Designing a minibinder for an Actinomycetospora homeodomain-like protein

The target is a homeodomain-like domain-containing protein from Actinomycetospora.

Target sequence: MSDSNWRGRASCRGVDPELFFPESSDEPLVRKQVAAAKAVCRVCPVRDRCLADALLRLPHGIAGGLTEQERRRVRSADSLARADTPRWQALLDAGRSHPEIAHECGVTVRTVDRWVSRLREEVASGRGDPR

Starting binder sequence: GLRELFERVKRVLSDEEARKDVESHRQFIEYYAKLRAEGRATENDRYYAIREVMAVIKILRKQLRKNDTPEIRELIELLKEVMKKFQ

Computed backbone of the complex, before any changes:
């Protein structure tokens, strides 16, 4: 189903957003919070799609049933940070602003800022392979 | 409005990286507010915007632990009100 509004069916709608942003600690109360957030995601009809999106675009908080630390581990194993000519770069080349790119790509503006900074660094260091 | 709120947020932060993060969050939050006002926002847009506000709240909570002031507490509550409006 190609529904750009698919999160309208998410089980976390109407749930206090703070539930999905636990402190970075191993306290029993924090573990209980994490378990509660995961339980909401476990019954979510769009969980798998949410996780795929979160792995690409969400650095913080619990999403798709995984904590941010768990997603970081999955990304490291799969080396997901690298992609072919990405859509964000096409949008940048077309003159889109950083917020517009973030919106179109489903990521934070900070993520777009980092992508652009890395691209600029790569372009500036393109002479770092002199032949 | 939102611009003044985020300027107040940045002023209470001692860490330059935190201020840069808030600026990026502000840009998306204000962009979402524009989409919402124009009737163009989707549930995905709302989901991301709420998480952007939560990220700013988290930054302020870190600052609160270092320097607990009524100003920081007020800013957190104001951002919660923004989040409620988005819900």
């Amino acid at each position: 189903m190609s529904d750009s509004n698919w999160r309208g069916r998410a089980s976390c709608r109407g749930v206090d957003p703070e539930l999905f942003f636990p402190e970075s600690s191993d306290e029993p109360l924090v573990r209980k919070q994490v378990a509660a957030a995961k339980a909401v995601c476990r019954v979510c009809p769009v969980r798998d799609r949410c996780l795929a999106d979160a792995l690409l675009r969400l650095p913080h908080g619990i999403a798709g049933g995984l904590t941010e630390q768990e997603r970081r581990r999955v990304r490291s194993a799969d080396s997901l940070a690298r992609a072919d000519t990405p859509r964000w770069q096409a949008l940048l080349d077309a003159g889109r602003s950083h917020p517009e790119i973030a919106h179109e790509c489903g990521v934070t503006v900070r993520t777009v800022d980092r992508w652009v900074s890395r691209l600029r660094e790569e372009v500036a260091s393109g002479r770092g392979d002199p032949r | 409005g939102l611009r003044e709120l985020f300027e107040r947020v940045k002023r209470v932060l001692s860490d330059e990286e935190a201020r840069k993060d808030v600026e990026s969050h502000r840009q998306f939050i204000e962009y979402y507010a524009k989409l919402r006002a124009e009737g163009r926002a989707t549930e995905n847009d709302r989901y991301y915007a709420i998480r952007e506000v939560m990220a700013v709240i988290k930054i302020l909570r870190k600052q609160l632990r270092k320097n607990d002031t009524p100003e920081i507490r007020e800013l957190i509550e104001l951002l919660k009100e923004v989040m409620k409006k988005f819900q």

All structures and binding effects here are computed predictions, not measurements.

Mutant 1. Q: Binder Gln27, in helix 2, has no steady target contact, while Asn44, in helix 3, hydrogen-bonds to the backbone of target Ser4 and Arg7 and rests against Trp6 and Arg7. How does Gln27Met + Asn44Trp rank against the starting design, our first running best? A: Far below it in predicted binding, with no reliable placement on the target. Tryptophan may be too bulky for this polar spot, though the substitutions are not tested separately.

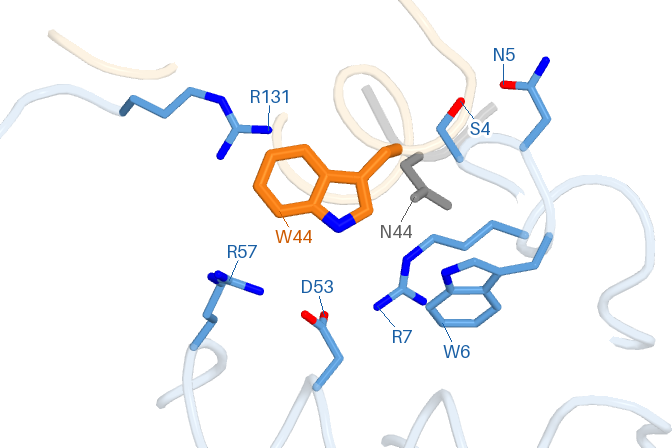
Asn44Trp near target Ser4, Trp6 and Arg7, with the old side chain gray, the new one orange and target residues blue. In every panel, a dashed line is a polar contact in that particular model; the text goes by what most predictions agree on, which may be fewer bonds.

Mutant 2. Q: In binder helix 3, Tyr47 lies against target Arg7 and Leu58, and Tyr48 touches Leu58 and hydrogen-bonds to Arg7 and Asp53. Does binding go down with Tyr47Trp + Tyr48Ile? A: No, it is predicted to go up, and this becomes the running best. Trp47 reaches target Arg7, Cys50, Pro59 and Ala63, Ile48 meets Arg57, and binder Ala55 gains contact with His60. The larger ring plausibly fills a mostly nonpolar patch better, but the credit belongs to the pair.

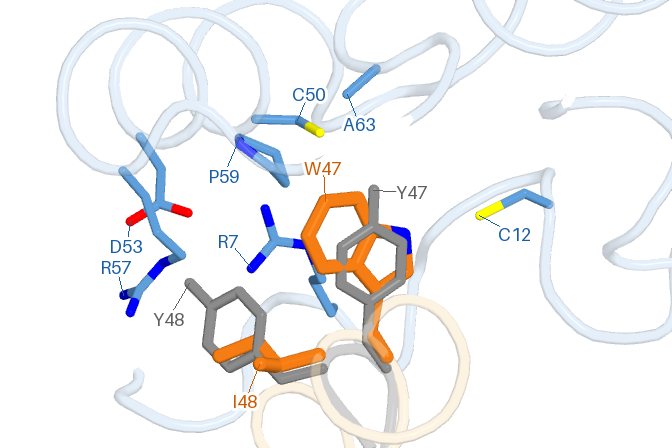
Tyr47Trp + Tyr48Ile with target Arg7, Cys50, Arg57, Pro59 and Ala63.

Mutant 3. Q: Binder His25, in helix 2, grazes target His60, and Ile48 leans on Arg57. Does His25Asn + Ile48Met hold the target more firmly than the running best? A: No, less firmly in the model. Asn25 has no steady partner, and Met48 trades target Arg57 for Leu58. Binder Arg51 and Ala55 lose contacts with target His60, and Trp47 slips from Pro59 to Leu58, suggesting a poorer fit along this loop.

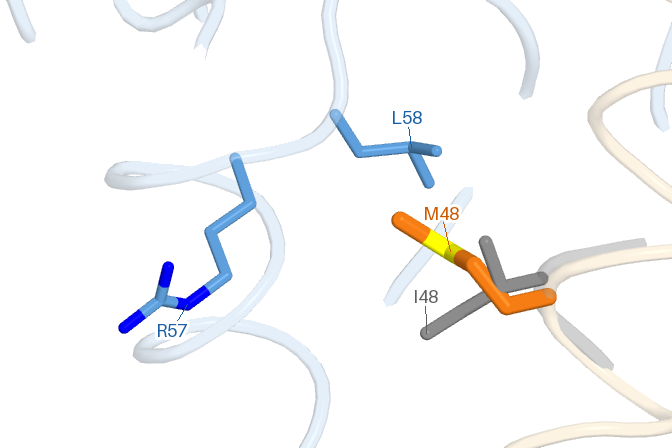
Ile48Met beside target Arg57 and Leu58.

Mutant 4. Q: Binder His25 skims target His60, while in helix 3 Ile50 touches Pro17 and Met54 touches Glu18 and Phe21. Where does His25Gln + Ile50Phe + Met54Phe rank? A: Below the running best in predicted binding. Gln25 hydrogen-bonds to target His60 and both new rings contact Pro17, but the binder shifts, gaining salt bridges to Arg110 while its Glu43 loses contacts with Asn5, Arg7 and Gly8. Two rigid rings may be too much for this patch.

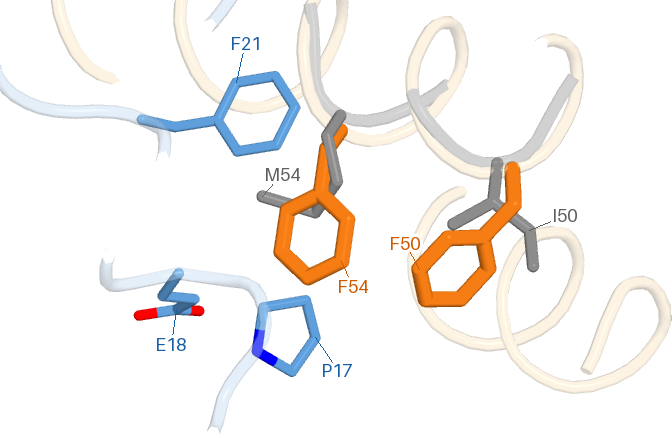
Ile50Phe + Met54Phe with target Pro17, Glu18 and Phe21.

Mutant 5. Q: Binder Trp47 sits against target Arg7, Cys50, Pro59 and Ala63, and Arg61, further along helix 3, forms a salt bridge with Glu18. Does Trp47Asp + Arg61Asn weaken binding? A: Yes, the predicted drop is large, and the model finds no convincing complex. Aspartate puts a small charged group where a broad ring lay, and asparagine has no charge to pair with glutamate. Either could be responsible.

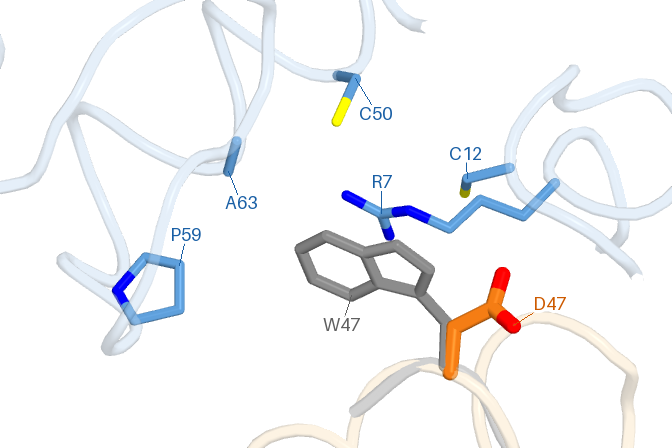
Trp47Asp with target Arg7, Cys50, Pro59 and Ala63.

Mutant 6. Q: Binder Asn44 bonds to the backbone of target Ser4 and Arg7. Binder Arg51, in helix 3, lies on target Phe21 and bonds to the backbone of His60 and Ile62. Is the grip firmer with Asn44Leu + Arg51Tyr? A: No, it is predicted to be far weaker, with no dependable docking position. Leucine's side chain cannot hydrogen-bond, and tyrosine lacks arginine's flexible reach, so both sites may lose their polar anchoring.

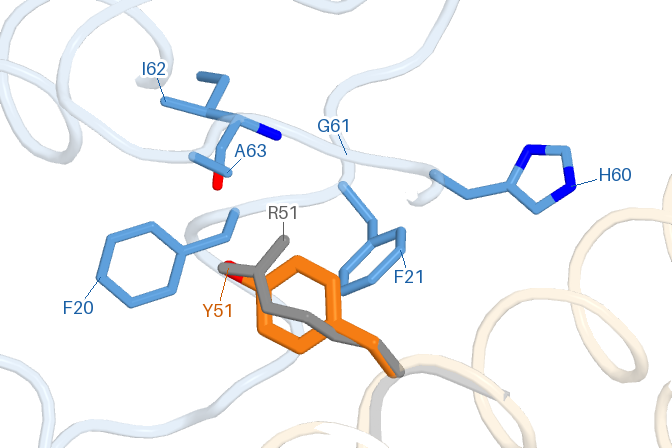
Arg51Tyr near target Phe21, His60 and Ile62.

Mutant 7. Q: How does Arg51Met alone rank, replacing the binder arginine that touches target Phe21 and the backbone of His60 and Ile62? A: Below the running best in computed binding. Met51 keeps target Phe21 and adds Leu58, but the backbone hydrogen bonds disappear. The binder shifts, and new salt bridges to target Arg110 do not compensate. Arginine's polar tip seems to offer something that nonpolar packing cannot replace.

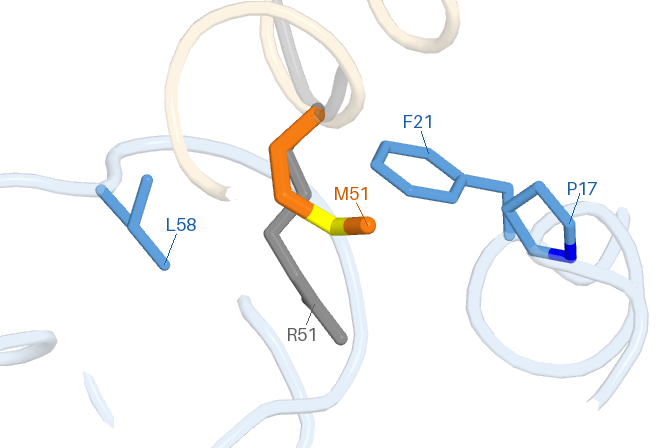
Arg51Met with target Pro17, Phe21 and Leu58.

Mutant 8. Q: Binder His25 brushes target His60, Trp47 covers the patch around Cys50 and Ala63, and Gln63, in helix 3, has no steady partner. Does binding fall with His25Asp + Trp47Tyr + Gln63Lys? A: Yes, sharply, according to the prediction. Asp25 pairs with target Arg110 and Lys63 stays unengaged, while Tyr47 reaches only Arg7 and Leu58. The binder moves, and its Glu43 loses contacts around target Arg7. The smaller ring is a plausible cause, though it is not isolated.

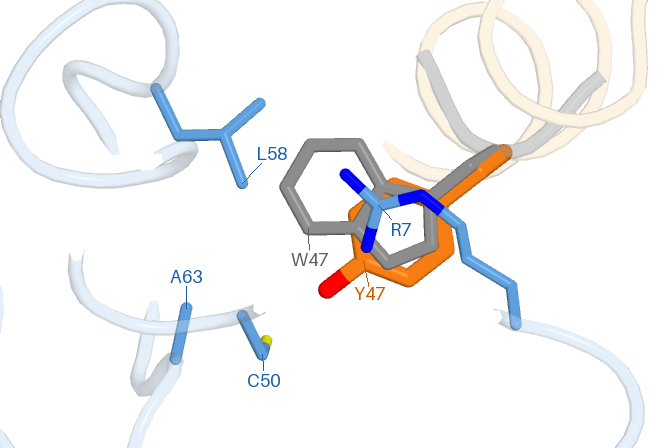
Trp47Tyr with target Arg7, Cys50, Leu58 and Ala63.

Mutant 9. Q: Binder Asn44 bonds to the backbone of target Ser4 and Arg7, Ile48 touches Arg57, and Glu52, also in helix 3, has no steady contact. Does Asn44Asp + Ile48Tyr + Glu52Leu bind more firmly? A: Yes, it is predicted to, and it becomes the running best. Asp44 forms salt bridges with target Arg7 and Arg57, despite the nearby negative Asp53. The restored Tyr48 lies against Arg57 and Leu58 and bonds to the Arg57 backbone, while Leu52 makes no steady contact. The binder shifts, and its Glu17 pairs with target Arg110. An acid between two arginines is an appealing explanation, but the three substitutions share the credit.

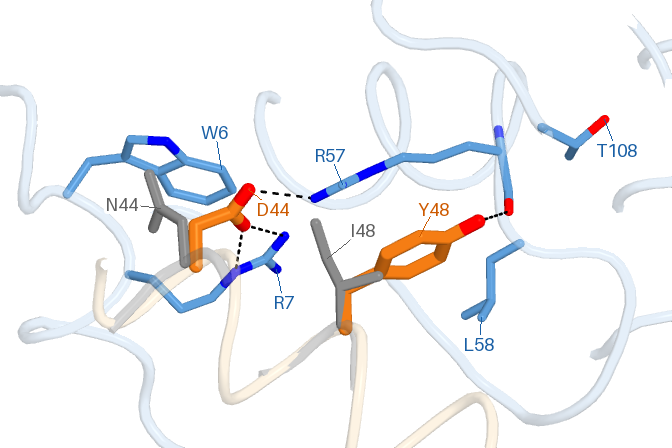
Asn44Asp + Ile48Tyr with target Trp6, Arg7, Arg57 and Leu58.

Mutant 10. Q: Binder His25 now makes only glancing contact with target Pro59 and His60. Where does His25Ile rank? A: Above the running best in predicted binding, so it is carried forward. Ile25 has no steady target contact, so direct interactions do not explain the gain. Binder Gln27 newly touches target Pro99 and Trp47 reaches Cys12, hinting at an indirect effect on how the helices sit.

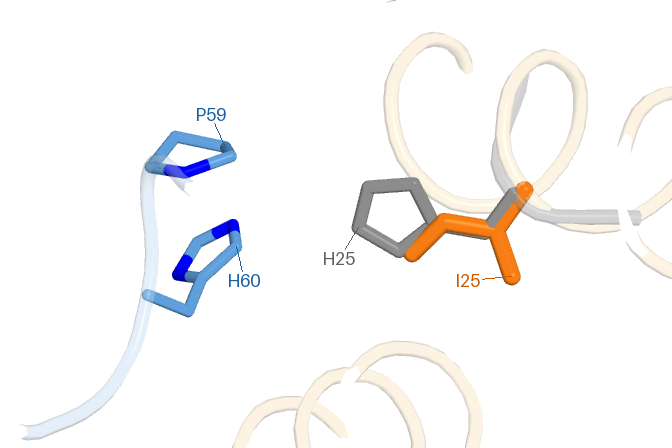
His25Ile near target Pro59 and His60.

Mutant 11. Q: In binder helix 2, Asp21 bonds to target His60 and pairs with Arg110, and Ser24 bonds to the Arg110 backbone. Binder Asp44 bridges target Arg7 and Arg57. Does Asp21Tyr + Ser24Ala + Asp44Glu lower binding? A: Yes, by a wide predicted margin. Glu44 keeps both salt bridges, but Tyr21 only rests on target Pro59 and His60, and Ala24 loses contact. Binder Glu17 and Lys20 also leave target Arg110, making the loss of that polar cluster the likeliest cause.

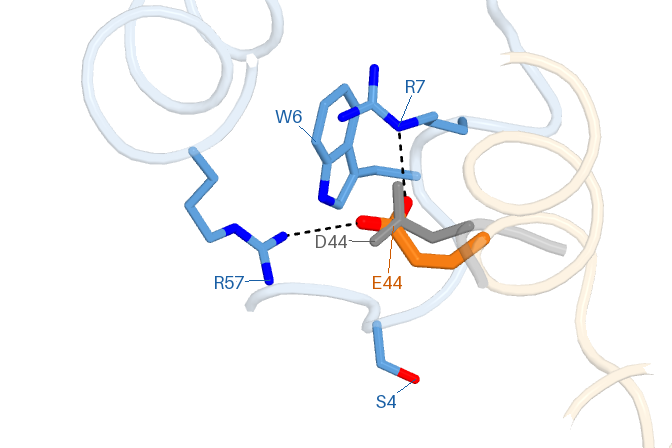
Asp44Glu with target Ser4, Trp6, Arg7 and Arg57.

Mutant 12. Q: Along binder helix 2, Gln27 touches target Pro99 and Val109, Tyr31 touches Pro99, Glu100 and His103, and Arg36 has no steady partner. Is the target held more tightly by Gln27Glu + Tyr31Phe + Arg36Lys? A: No, far less tightly in the model. None of the new residues makes steady contact, and binder Ser24 loses its bond to target Arg110. Added charge and a missing hydroxyl near target Glu100 may loosen this part of the helix.

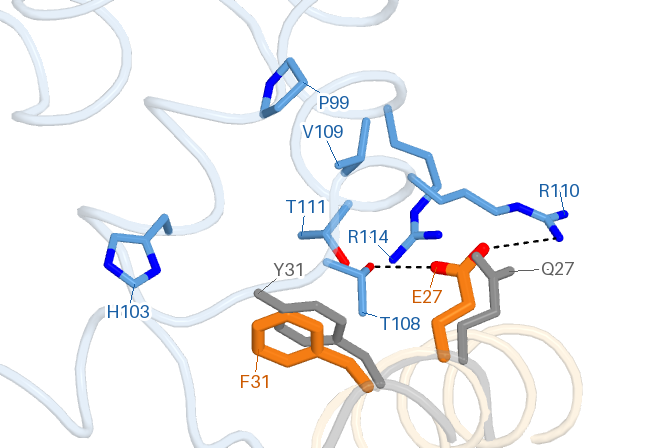
Gln27Glu + Tyr31Phe with target Pro99, His103, Val109 and Arg110.

Mutant 13. Q: Binder Met83, in helix 4, touches target Pro17. How does Met83Thr rank? A: About level with the running best in predicted binding, and it is not adopted. The shorter threonine loses the contact, which appears dispensable, perhaps because binder Ile50 and Met54 also cover target Pro17.

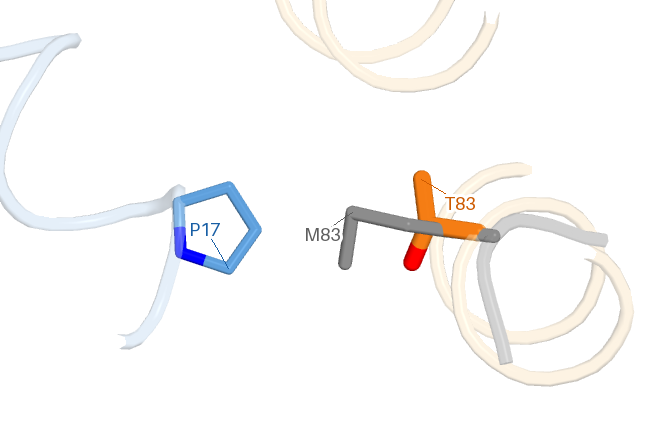
Met83Thr beside target Pro17.

Mutant 14. Q: Binder Arg61 forms a salt bridge with target Glu18. Does binding decline with Arg61Gln alone? A: Yes, the computed decline is steep. Neutral Gln61 finds no steady partner, and binder Asp21 and Trp47 lose contacts with target His60 and Cys12, respectively. The charge pair probably helps hold the wider interface in place, consistent with mutant 5.

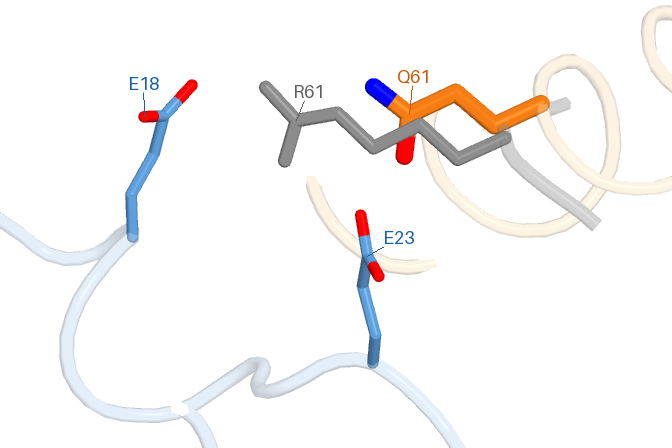
Arg61Gln near target Glu18 and Glu23.

Mutant 15. Q: Binder Tyr48 lies on target Arg57 and Leu58 and bonds to the Arg57 backbone, while Ile50 touches Pro17. Does Tyr48Leu + Ile50Gln give a firmer hold? A: No, the expected hold is much weaker. Leu48 keeps only its packing with target Arg57, Gln50 leaves Pro17, and binder Glu17 and Lys20 lose Arg110. Isoleucine was tolerated at 48 earlier, so a polar residue facing proline may be part of the problem, but the effects cannot be separated.

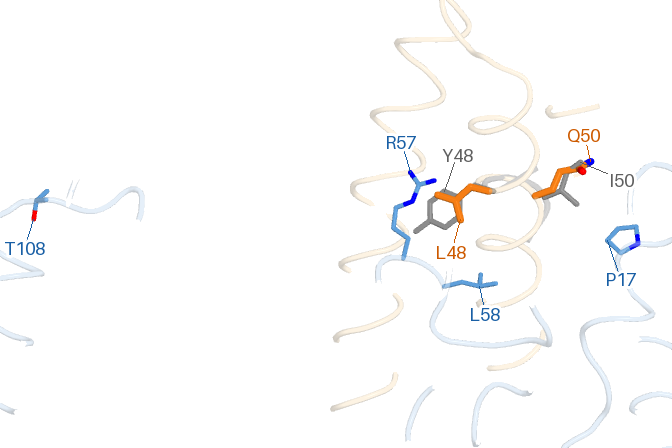
Tyr48Leu + Ile50Gln with target Pro17, Arg57 and Leu58.

Mutant 16. Q: Binder Glu43, in helix 3, pairs with target Arg13. Where does Glu43Asp rank? A: Roughly even in predicted binding, so the running best stays. Asp43 keeps the salt bridge, suggesting that either acid can reach this flexible arginine.

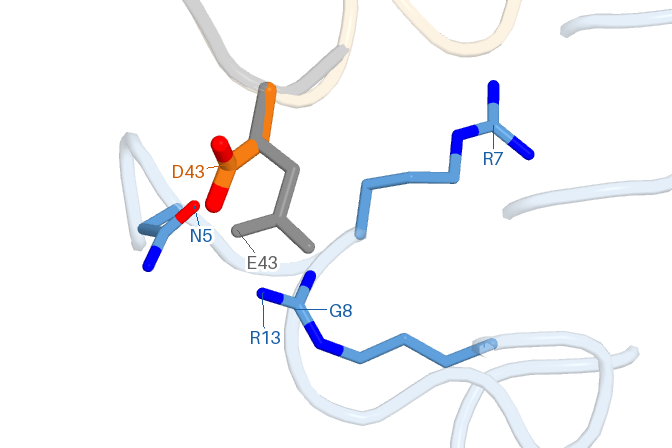
Glu43Asp with target Asn5, Arg7, Gly8 and Arg13.

Mutant 17. Q: Binder Met54 rests on target Pro17, Glu18 and Phe21, and neighboring Ala55 touches His60. Does binding drop with Met54Lys + Ala55Val? A: Yes, the predicted loss is large, and no trustworthy complex emerges. Lysine may bury a charge against proline and phenylalanine, while branched valine may crowd the histidine.

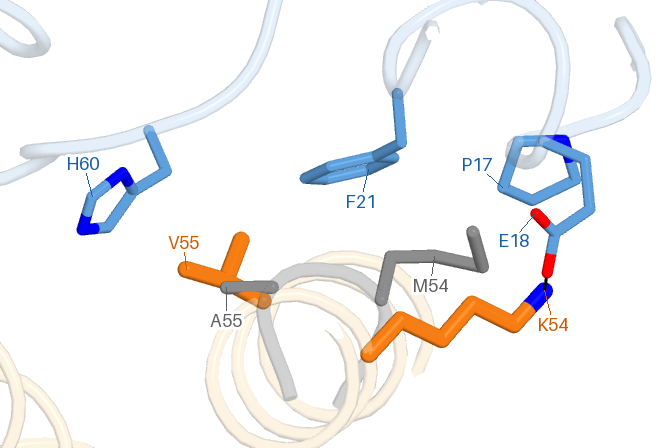
Met54Lys + Ala55Val with target Pro17, Glu18, Phe21 and His60.

Mutant 18. Q: Binder Asp21 engages target His60 and Arg110, Phe28 in helix 2 lies against His103 and Val109, and Arg65 in helix 3 pairs with Glu23. Is binding firmer with Asp21Met + Phe28Asn + Arg65Leu? A: No, it is modelled as far weaker. Met21 merely touches target His60, Asn28 only grazes Gly106, Val107 and Thr108, and Leu65 has no steady partner. The binder shifts and loses its salt bridges to target Arg110. Removing two charges and an aromatic contact together probably costs too much.

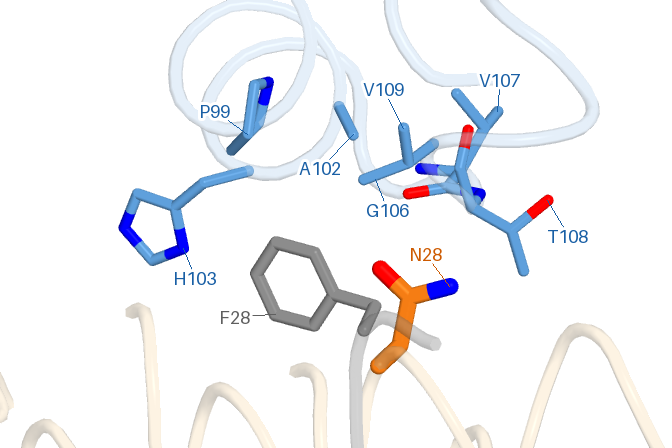
Phe28Asn with target His103, Gly106, Val107, Thr108 and Val109.

The best design overall is mutant 10, which carries His25Ile + Asn44Asp + Tyr47Trp + Glu52Leu, with position 48 back to tyrosine. Its predicted binding is far better than the starting design's, and its interface is modelled with confidence.

Final binder sequence: GLRELFERVKRVLSDEEARKDVESIRQFIEYYAKLRAEGRATEDDRWYAIRLVMAVIKILRKQLRKNDTPEIRELIELLKEVMKKFQ

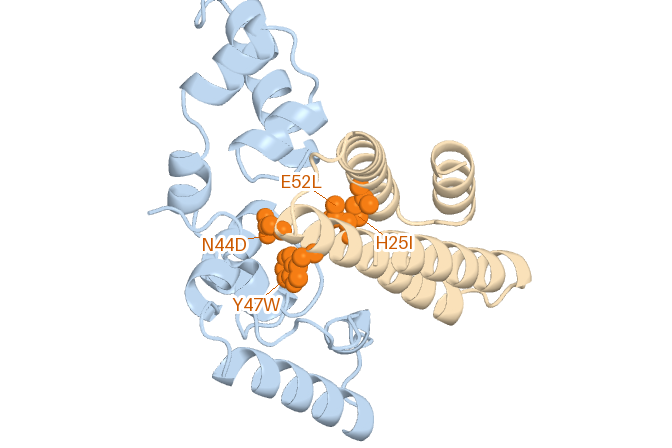
The final complex, with the target pale blue, the binder pale orange and side chains that differ from the start as orange spheres.

What does this target want? On binder helix 3, the predictions favor tryptophan at 47 against target Arg7, Cys12, Cys50 and Leu58, and tyrosine at 48 against Arg57 and Leu58. They favor nonpolar Ile50 and Met54 over the target's Pro17 and Phe21 patch, and a small Ala55 beside His60. Around these they favor complementary charges: binder Asp44 between target Arg7 and Arg57, either acid at 43 for Arg13, Arg61 for Glu18 and Arg65 for Glu23. Single substitutions support keeping binder Arg61 and Arg51, although the latter's backbone hydrogen bonds are not steady in the final model.

On binder helix 2, the predictions favor Glu17, Asp21 and Ser24 around target Arg110, with Gln27, Phe28 and Tyr31 against the surface formed by Pro99, His103 and Val109. Binder Ile25 seems to help indirectly, and Met83 appears dispensable.

The predictions argue against neutralizing binder Arg61 or Arg51. More tentatively, since these changes come in combinations, they disfavor nonpolar residues at binder position 44, smaller ones at 47, polar or aromatic replacements at 50 and 54, and loss of the acid at 21.